Engineer: The target is a barstar family protein from Nocardioides, with this sequence: MSGLAALLAGHTPPGVYQWHNAAPAADVQHAVEHAGWTFRYLDGWTLEDQESFLKSAAACLDADPPSDVESLADCLGGLEVGDHGMVLLWDGWSPLCRQDEGTFRKAVEVFRRRATASEGGPLAVVLRGEGPEIDLEELPIKH

The starting minibinder is: MSEEEKLAVKSAMRRFVYEVEFFGAYDPADVEFFRNILRNGSPEDRRFVIESLFDAAEFMLGDGAERFFREKPEKIKVLFQ

Computed backbone of the complex, before any changes:
Amino acid sequence: MSGLAALLAGHTPPGVYQWHNAAPAADVQHAVEHAGWTFRYLDGWTLEDQESFLKSAAACLDADPPSDVESLADCLGGLEVGDHGMVLLWDGWSPLCRQDEGTFRKAVEVFRRRATASEGGPLAVVLRGEGPEIDLEELPIKH
Amino acid sequence: MSEEEKLAVKSAMRRFVYEVEFFGAYDPADVEFFRNILRNGSPEDRRFVIESLFDAAEFMLGDGAERFFREKPEKIKVLFQ
């Protein structure tokens, strides 16, 4: 939970991060919601292709699955994140990265564009797991 | 088991392998989920759970799967208690 506390305290800008941690997802959800943030959970451990990823990601966002990764941006554009913002935990990112790297890269870019957009409110997308080296910074620890 | 239930086992088992391999830990809810199937399930369902453990280790760790089973027996055997 080291980087999560800094994020929830408002010390980490919106963005897409990786996170190495073993806390149960229920405990993460409780901490996020207790701090007043909205929490969404994307179980990625079995997501290995574009179709399965889009179905799960859209369901996570309470949206109909789009036909391609670029259209996921529309789902994210309509997202209501509440007063403090939203934490989206993508647990188990490496199956998609290993089996369909192109879809994975597009997904990260779509998330990054929404997380850094000036509209829609704060979004932090946190990729938890272990896998191939990816160009995402670890959730920063304050100090 | 339904296809949905099989995916839940596969997902939880990949998470279990990840947590055991890299943190020496596991989520007790996942272990209880596996134990319920191993204790109460049909022979086919029990076989599926056992196979999912080997499949998850191979998928997550590749050549490291053999080492995982050799070096982490105490954590793995909690599934069967």

Analyst: All structures and binding effects discussed here are computed, not measured.

Engineer: Does binding get worse or better with R14H+F22L+A25N+I50L?

Analyst: Much worse, most likely. No reliable binding arrangement emerges. In the starting binder, Arg14 lies against the target's Trp45, hydrogen-bonds to its backbone and forms a salt bridge with Glu48, while Phe22 touches the target's Glu130. Binder positions 25 and 50 have no stable contact. Histidine is shorter than arginine and usually uncharged, making R14H a plausible culprit, but the mutations are not separated here.

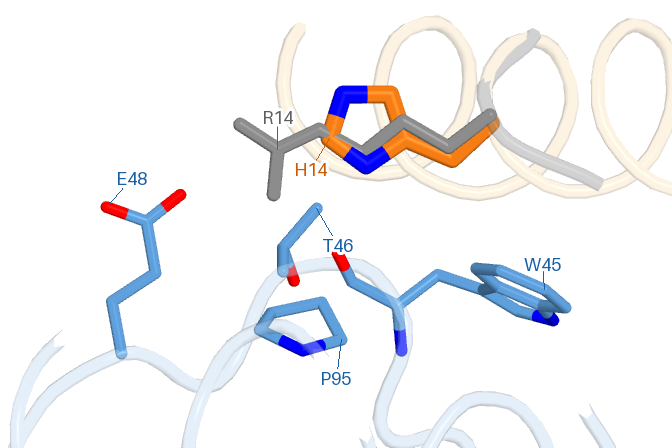
R14H with the mutant overlaid on the earlier pose, showing the old side chain in gray, the new one in orange and the target's Trp45, Thr46, Glu48 and Pro95 in blue. Dashes in these pictures mark polar contacts in a single prediction; only those that persist from model to model count as bonds in the text.

Engineer: Does F23L improve complementarity at the interface?

Analyst: No, predicted binding worsens sharply. The binder's Phe23 covers a target loop at His20, Asn21 and Ala22, whereas leucine reaches only Ala22. The binder's Asp27 also loses touch with the target's Pro24. A new hydrogen bond from binder Tyr18 to the backbone of target Glu130 does not compensate. The loop seems to need a broad, flat ring.

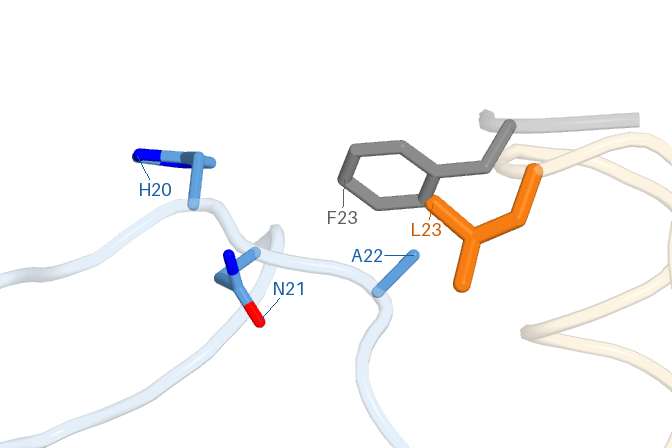
F23L beside the target's His20, Asn21 and Ala22.

Engineer: How does L7F+R15H+F22S+F59M change affinity?

Analyst: It probably lowers it greatly, and the complex can no longer be modelled with confidence. Every replaced residue touches the target: Leu7 meets Thr46, Arg15 pairs with Asp43 and rests on Trp45, and Phe22 meets Glu130. Phe59 sits against Pro95, Arg98 and Gln99, with its backbone hydrogen-bonded to Arg98. The damage could come from any of these changes or from several together.

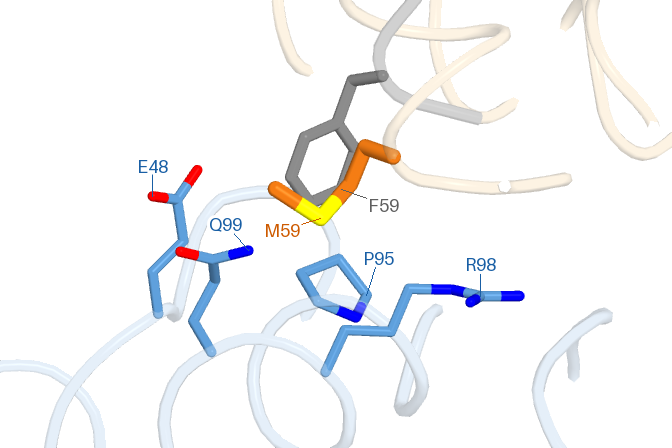
F59M near the target's Glu48, Pro95, Arg98 and Gln99.

Engineer: How does M60L compare with the working design in affinity?

Analyst: It is predicted to match it closely. Met60, in the binder's third helix, leans on the target's Trp45, and leucine does the same. Either of these similarly sized hydrophobic side chains seems to suit the indole ring. We keep the starting sequence.

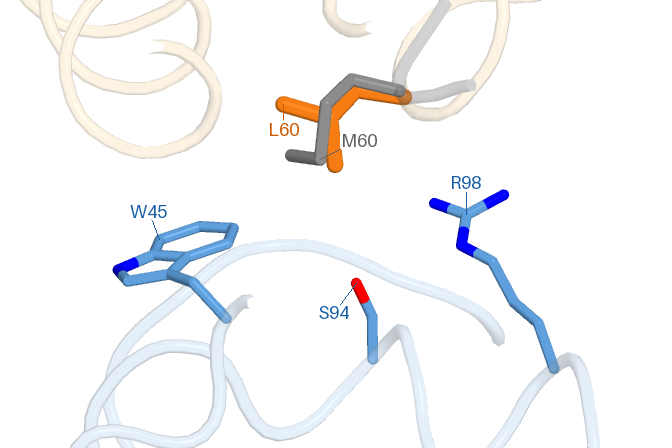
M60L with the target's Trp45, Ser94 and Arg98.

Engineer: Is binding better or worse with F22Y?

Analyst: Most likely neither. Tyrosine keeps the ring that the binder's first helix sets against the target's Glu130, and its added hydroxyl finds no steady partner on the target. The mutation is not carried forward.

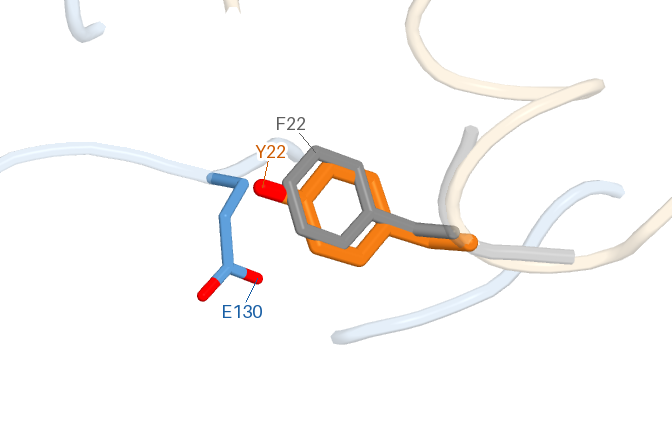
F22Y next to the target's Glu130.

Engineer: Does F23M make for a better fit?

Analyst: No, binding is expected to deteriorate badly, and the binder has no dependable placement. Methionine is hydrophobic and long, but also narrow and flexible. Like leucine, it lacks the rigid face that Phe23 presents to the target's His20, Asn21 and Ala22, which suggests that hydrophobicity alone is not enough here.

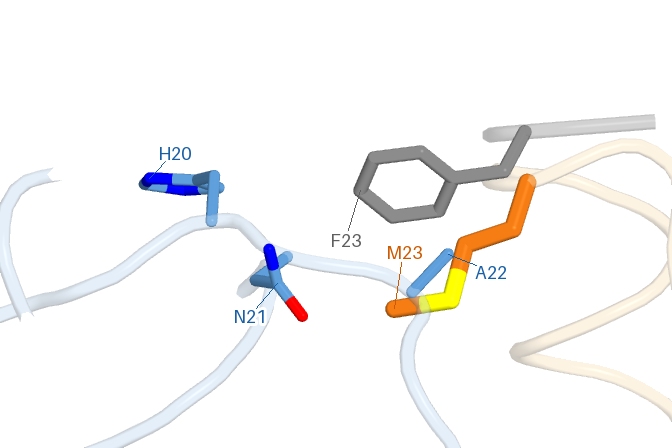
F23M beside the target's His20, Asn21 and Ala22.

Engineer: What does S11M do to affinity?

Analyst: It probably causes a large drop, with no convincing model of the complex. Ser11, on the binder's first helix, hydrogen-bonds to the target's Asp43. Methionine cannot replace that hydroxyl, and it may also crowd the site or leave the carboxylate against a nonpolar surface.

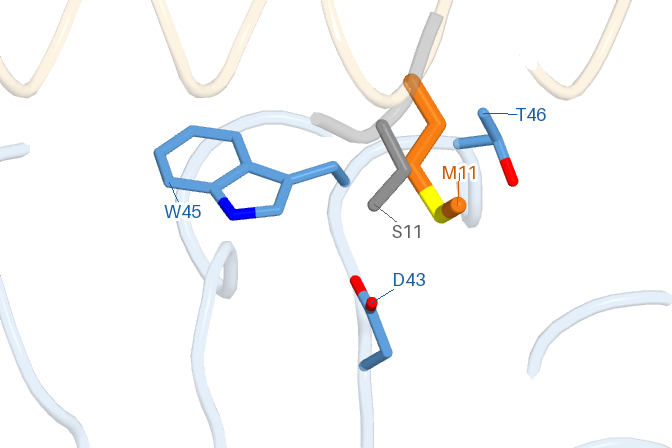
S11M near the target's Asp43, Trp45 and Thr46.

Engineer: Where does R15F stand against the working design?

Analyst: It falls far short in the predictions, which give no trustworthy bound structure. The binder's Arg15 both forms a salt bridge with the target's Asp43 and lies along Trp45. Phenylalanine could in principle stack with tryptophan, but offers the acid nothing, so the missing positive charge is a likely cause.

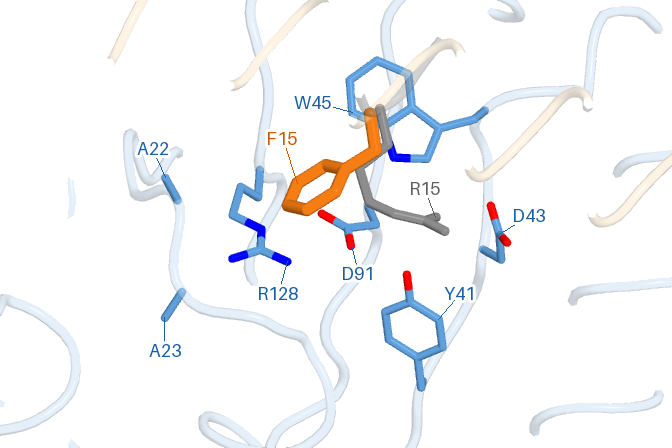
R15F among target residues including Tyr41, Asp43, Trp45, Asp91 and Arg128.

Engineer: Does S11I make binding worse or better?

Analyst: Far worse, most likely, and the binding arrangement is again uncertain. Isoleucine is shorter than methionine, but it is branched and equally unable to hydrogen-bond to the target's Asp43. Both results point to a small polar residue at binder position 11, though they cannot distinguish excess bulk from the lost bond.

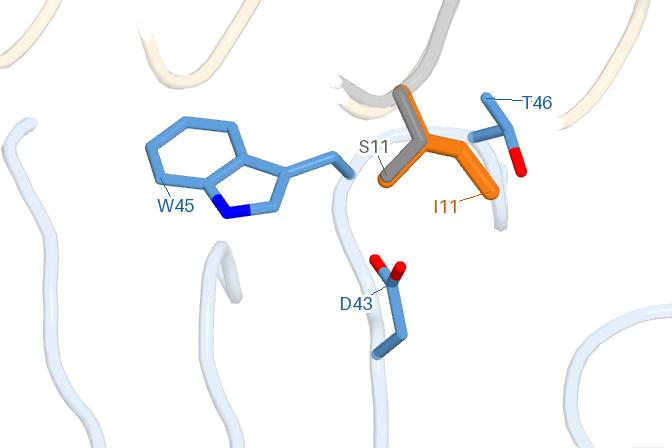
S11I overlaid on the earlier pose, with the target's Asp43, Trp45 and Thr46.

Engineer: Does F22Y+N36D+M60L+P73S improve complementarity?

Analyst: Yes, predicted binding improves, and this becomes the working design. Tyr22 still meets the target's Glu130, and Leu60 still meets Trp45, now with a hydrogen bond from its backbone to the target's Arg98. Asp36 and Ser73, in the binder's second and fourth helices, make no lasting target contact, like the residues they replace. F22Y and M60L each change little alone, so the gain may come from combining them or from indirect effects of the other two. No single mutation can take the credit.

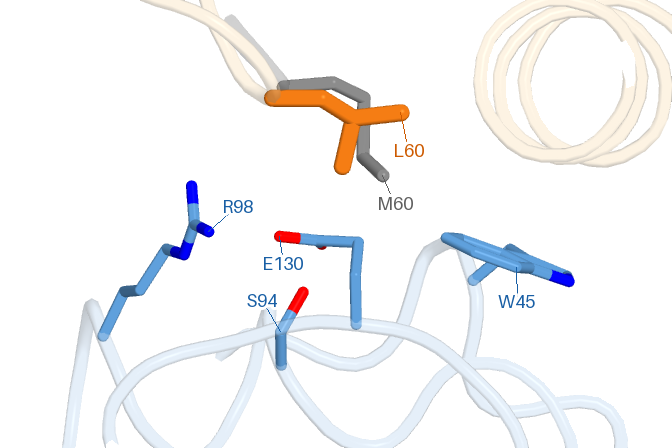
M60L in the combined mutant, with the target's Trp45, Ser94, Arg98 and Glu130.

Engineer: How does R14K affect affinity?

Analyst: It probably lowers it a great deal. Yet lysine keeps the contact with the target's Trp45, the hydrogen bond to its backbone and the salt bridge with Glu48. The only visible loss is between the binder's Lys10 and the target's Thr46, which hardly explains so large a fall. Arginine's flat guanidinium group may fit better than lysine's compact amine, but that is an inference. We keep Arg14.

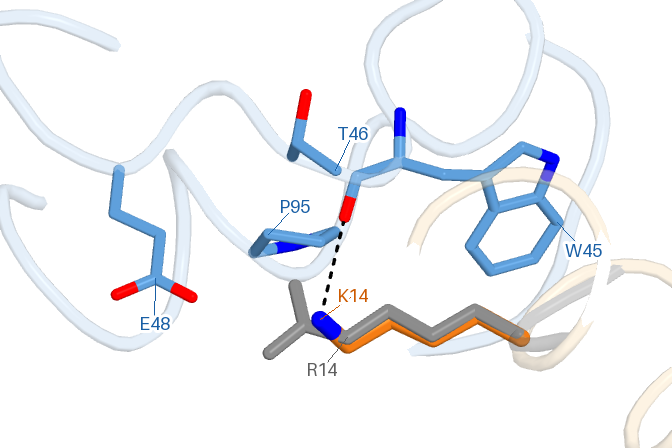
R14K with the target's Trp45, Thr46, Glu48 and Pro95.

Engineer: How does F34L measure up to the working design?

Analyst: It is predicted to outperform it, so we carry it forward. Position 34 is in the binder's second helix, and neither phenylalanine nor leucine makes steady contact with the target. The smaller side chain might let the binder's helices settle differently, but the contacts do not account for the gain.

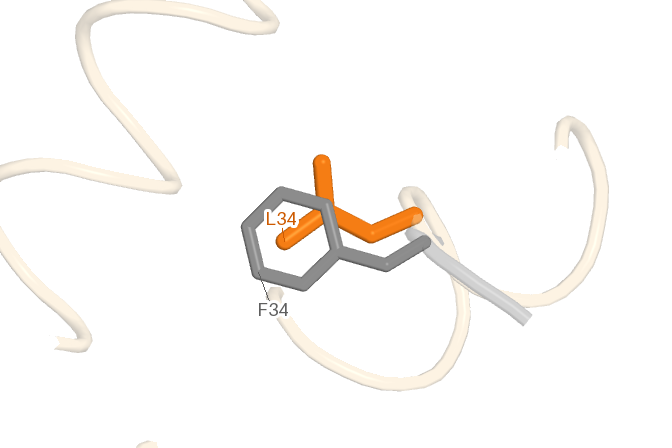
F34L, with no target residue close enough to be drawn.

Engineer: Is D27N better or worse for binding?

Analyst: Most likely neither. Asparagine in this binder loop rests against the target's Pro24 just as aspartate does, so the negative charge seems dispensable. The binder's Glu19 loses its contact with the target's Ala22 at little apparent cost. Asp27 stays.

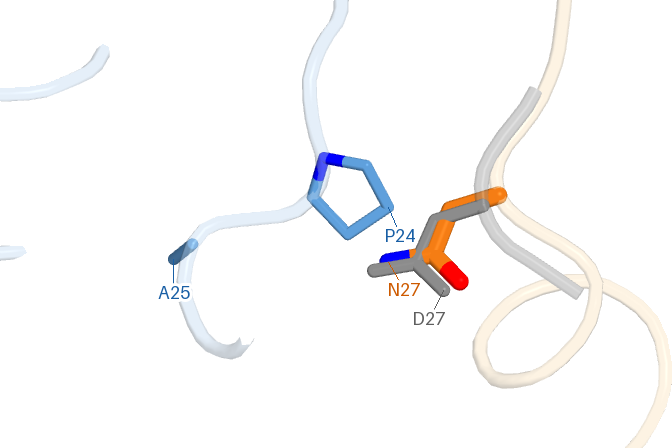
D27N beside the target's Pro24 and Ala25.

Engineer: Does E19L improve the fit to the target?

Analyst: Yes, modelled binding improves, and the mutation joins the working design. Both side chains touch the target's Ala22, but leucine is a more natural neighbour for a methyl group. The binder's Arg15 also gains a hydrogen bond to the target's Tyr41 and a salt bridge with Asp91. Glu19 sits one helical turn from Arg15, so removing its charge may free the arginine to engage the target. Binder Tyr18 gains contact with target Arg128 but loses a hydrogen bond to the backbone of target Asn21, and binder Phe59 stops resting against target Arg98.

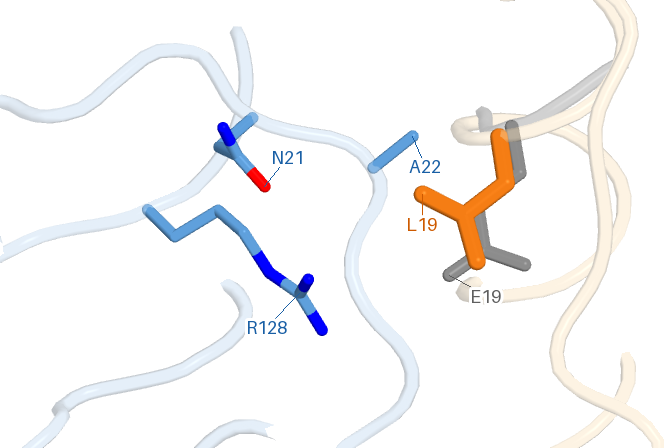
E19L with the target's Asn21, Ala22 and Arg128.

Engineer: How does F23V change affinity?

Analyst: It probably lowers it. Valine touches the target's Ala22 but leaves His20 and Asn21 uncovered. Nearby, binder Asp27 loses its hydrogen bond to the backbone of target Ala25, and binder Pro28 parts from target Pro24. Phe59 regains its contact with the target's Arg98, which is not enough. As with leucine and methionine, the missing ring is the likely reason, and we keep Phe23.

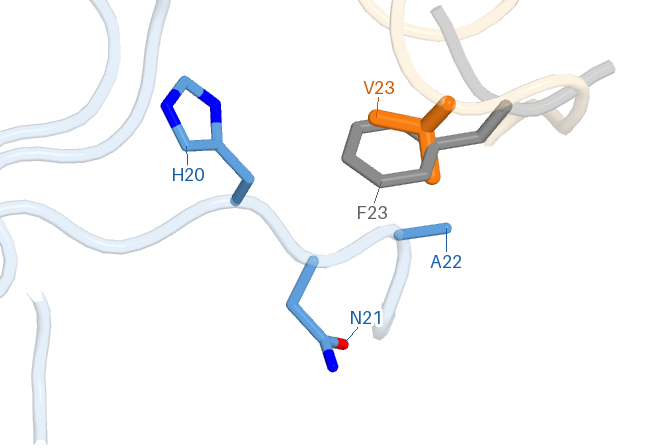
F23V beside the target's His20, Asn21 and Ala22.

Engineer: How does L7M compare with the working design?

Analyst: The two are predicted to bind about equally well. Methionine, near the start of the binder's first helix, touches the target's Thr46 as leucine does. This contact appears to accept either hydrophobic shape, and Leu7 stays.

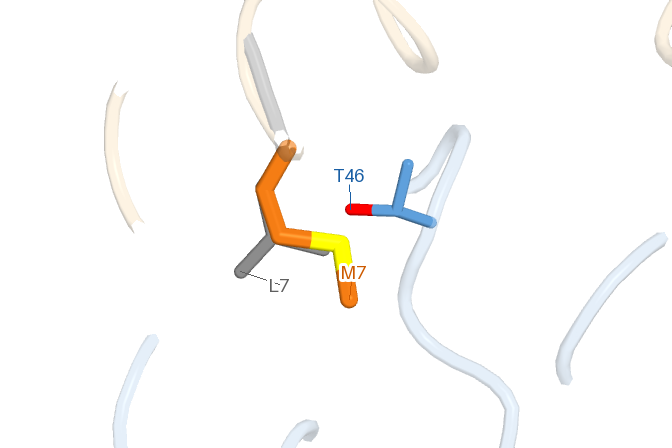
L7M next to the target's Thr46.

Engineer: Which design is best overall?

Analyst: The one carrying E19L+F22Y+F34L+N36D+M60L+P73S. It is predicted to bind far better than the starting design, and its interface is modelled with confidence. Its sequence is: MSEEEKLAVKSAMRRFVYLVEYFGAYDPADVEFLRDILRNGSPEDRRFVIESLFDAAEFLLGDGAERFFREKSEKIKVLFQ

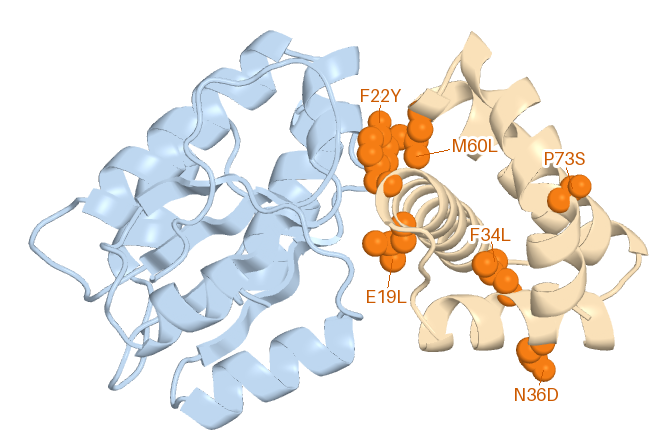
The final complex, with the target in pale blue, the binder in pale orange and side chains that differ from the start as orange spheres.

Engineer: What does this target want from a binder?

Analyst: The predictions favor a first helix that surrounds the target's Trp45 and satisfies the nearby acids. That means a small hydrogen-bonding serine at binder position 11 for Asp43, arginine at 14 for Trp45 and Glu48, and arginine at 15 for Trp45, Tyr41, Asp43 and Asp91. They also favor phenylalanine at 23 across the target's His20, Asn21 and Ala22, with leucine rather than glutamate at 19.

Binder Tyr18 lies against the target's Trp45 and Arg128 to Glu130, and binder Phe59 against Pro95 and Gln99, although neither is changed on its own. There is more freedom elsewhere in the binder: leucine or methionine at 7 and 60, phenylalanine or tyrosine at 22, and aspartate or asparagine at 27. Away from the interface, leucine is preferred at 34 for reasons that remain unclear.

The predictions argue against bulky hydrophobic residues at 11, lysine at 14, trading the charge at 15 for a phenyl ring, and replacing the ring at 23 with leucine, methionine or valine.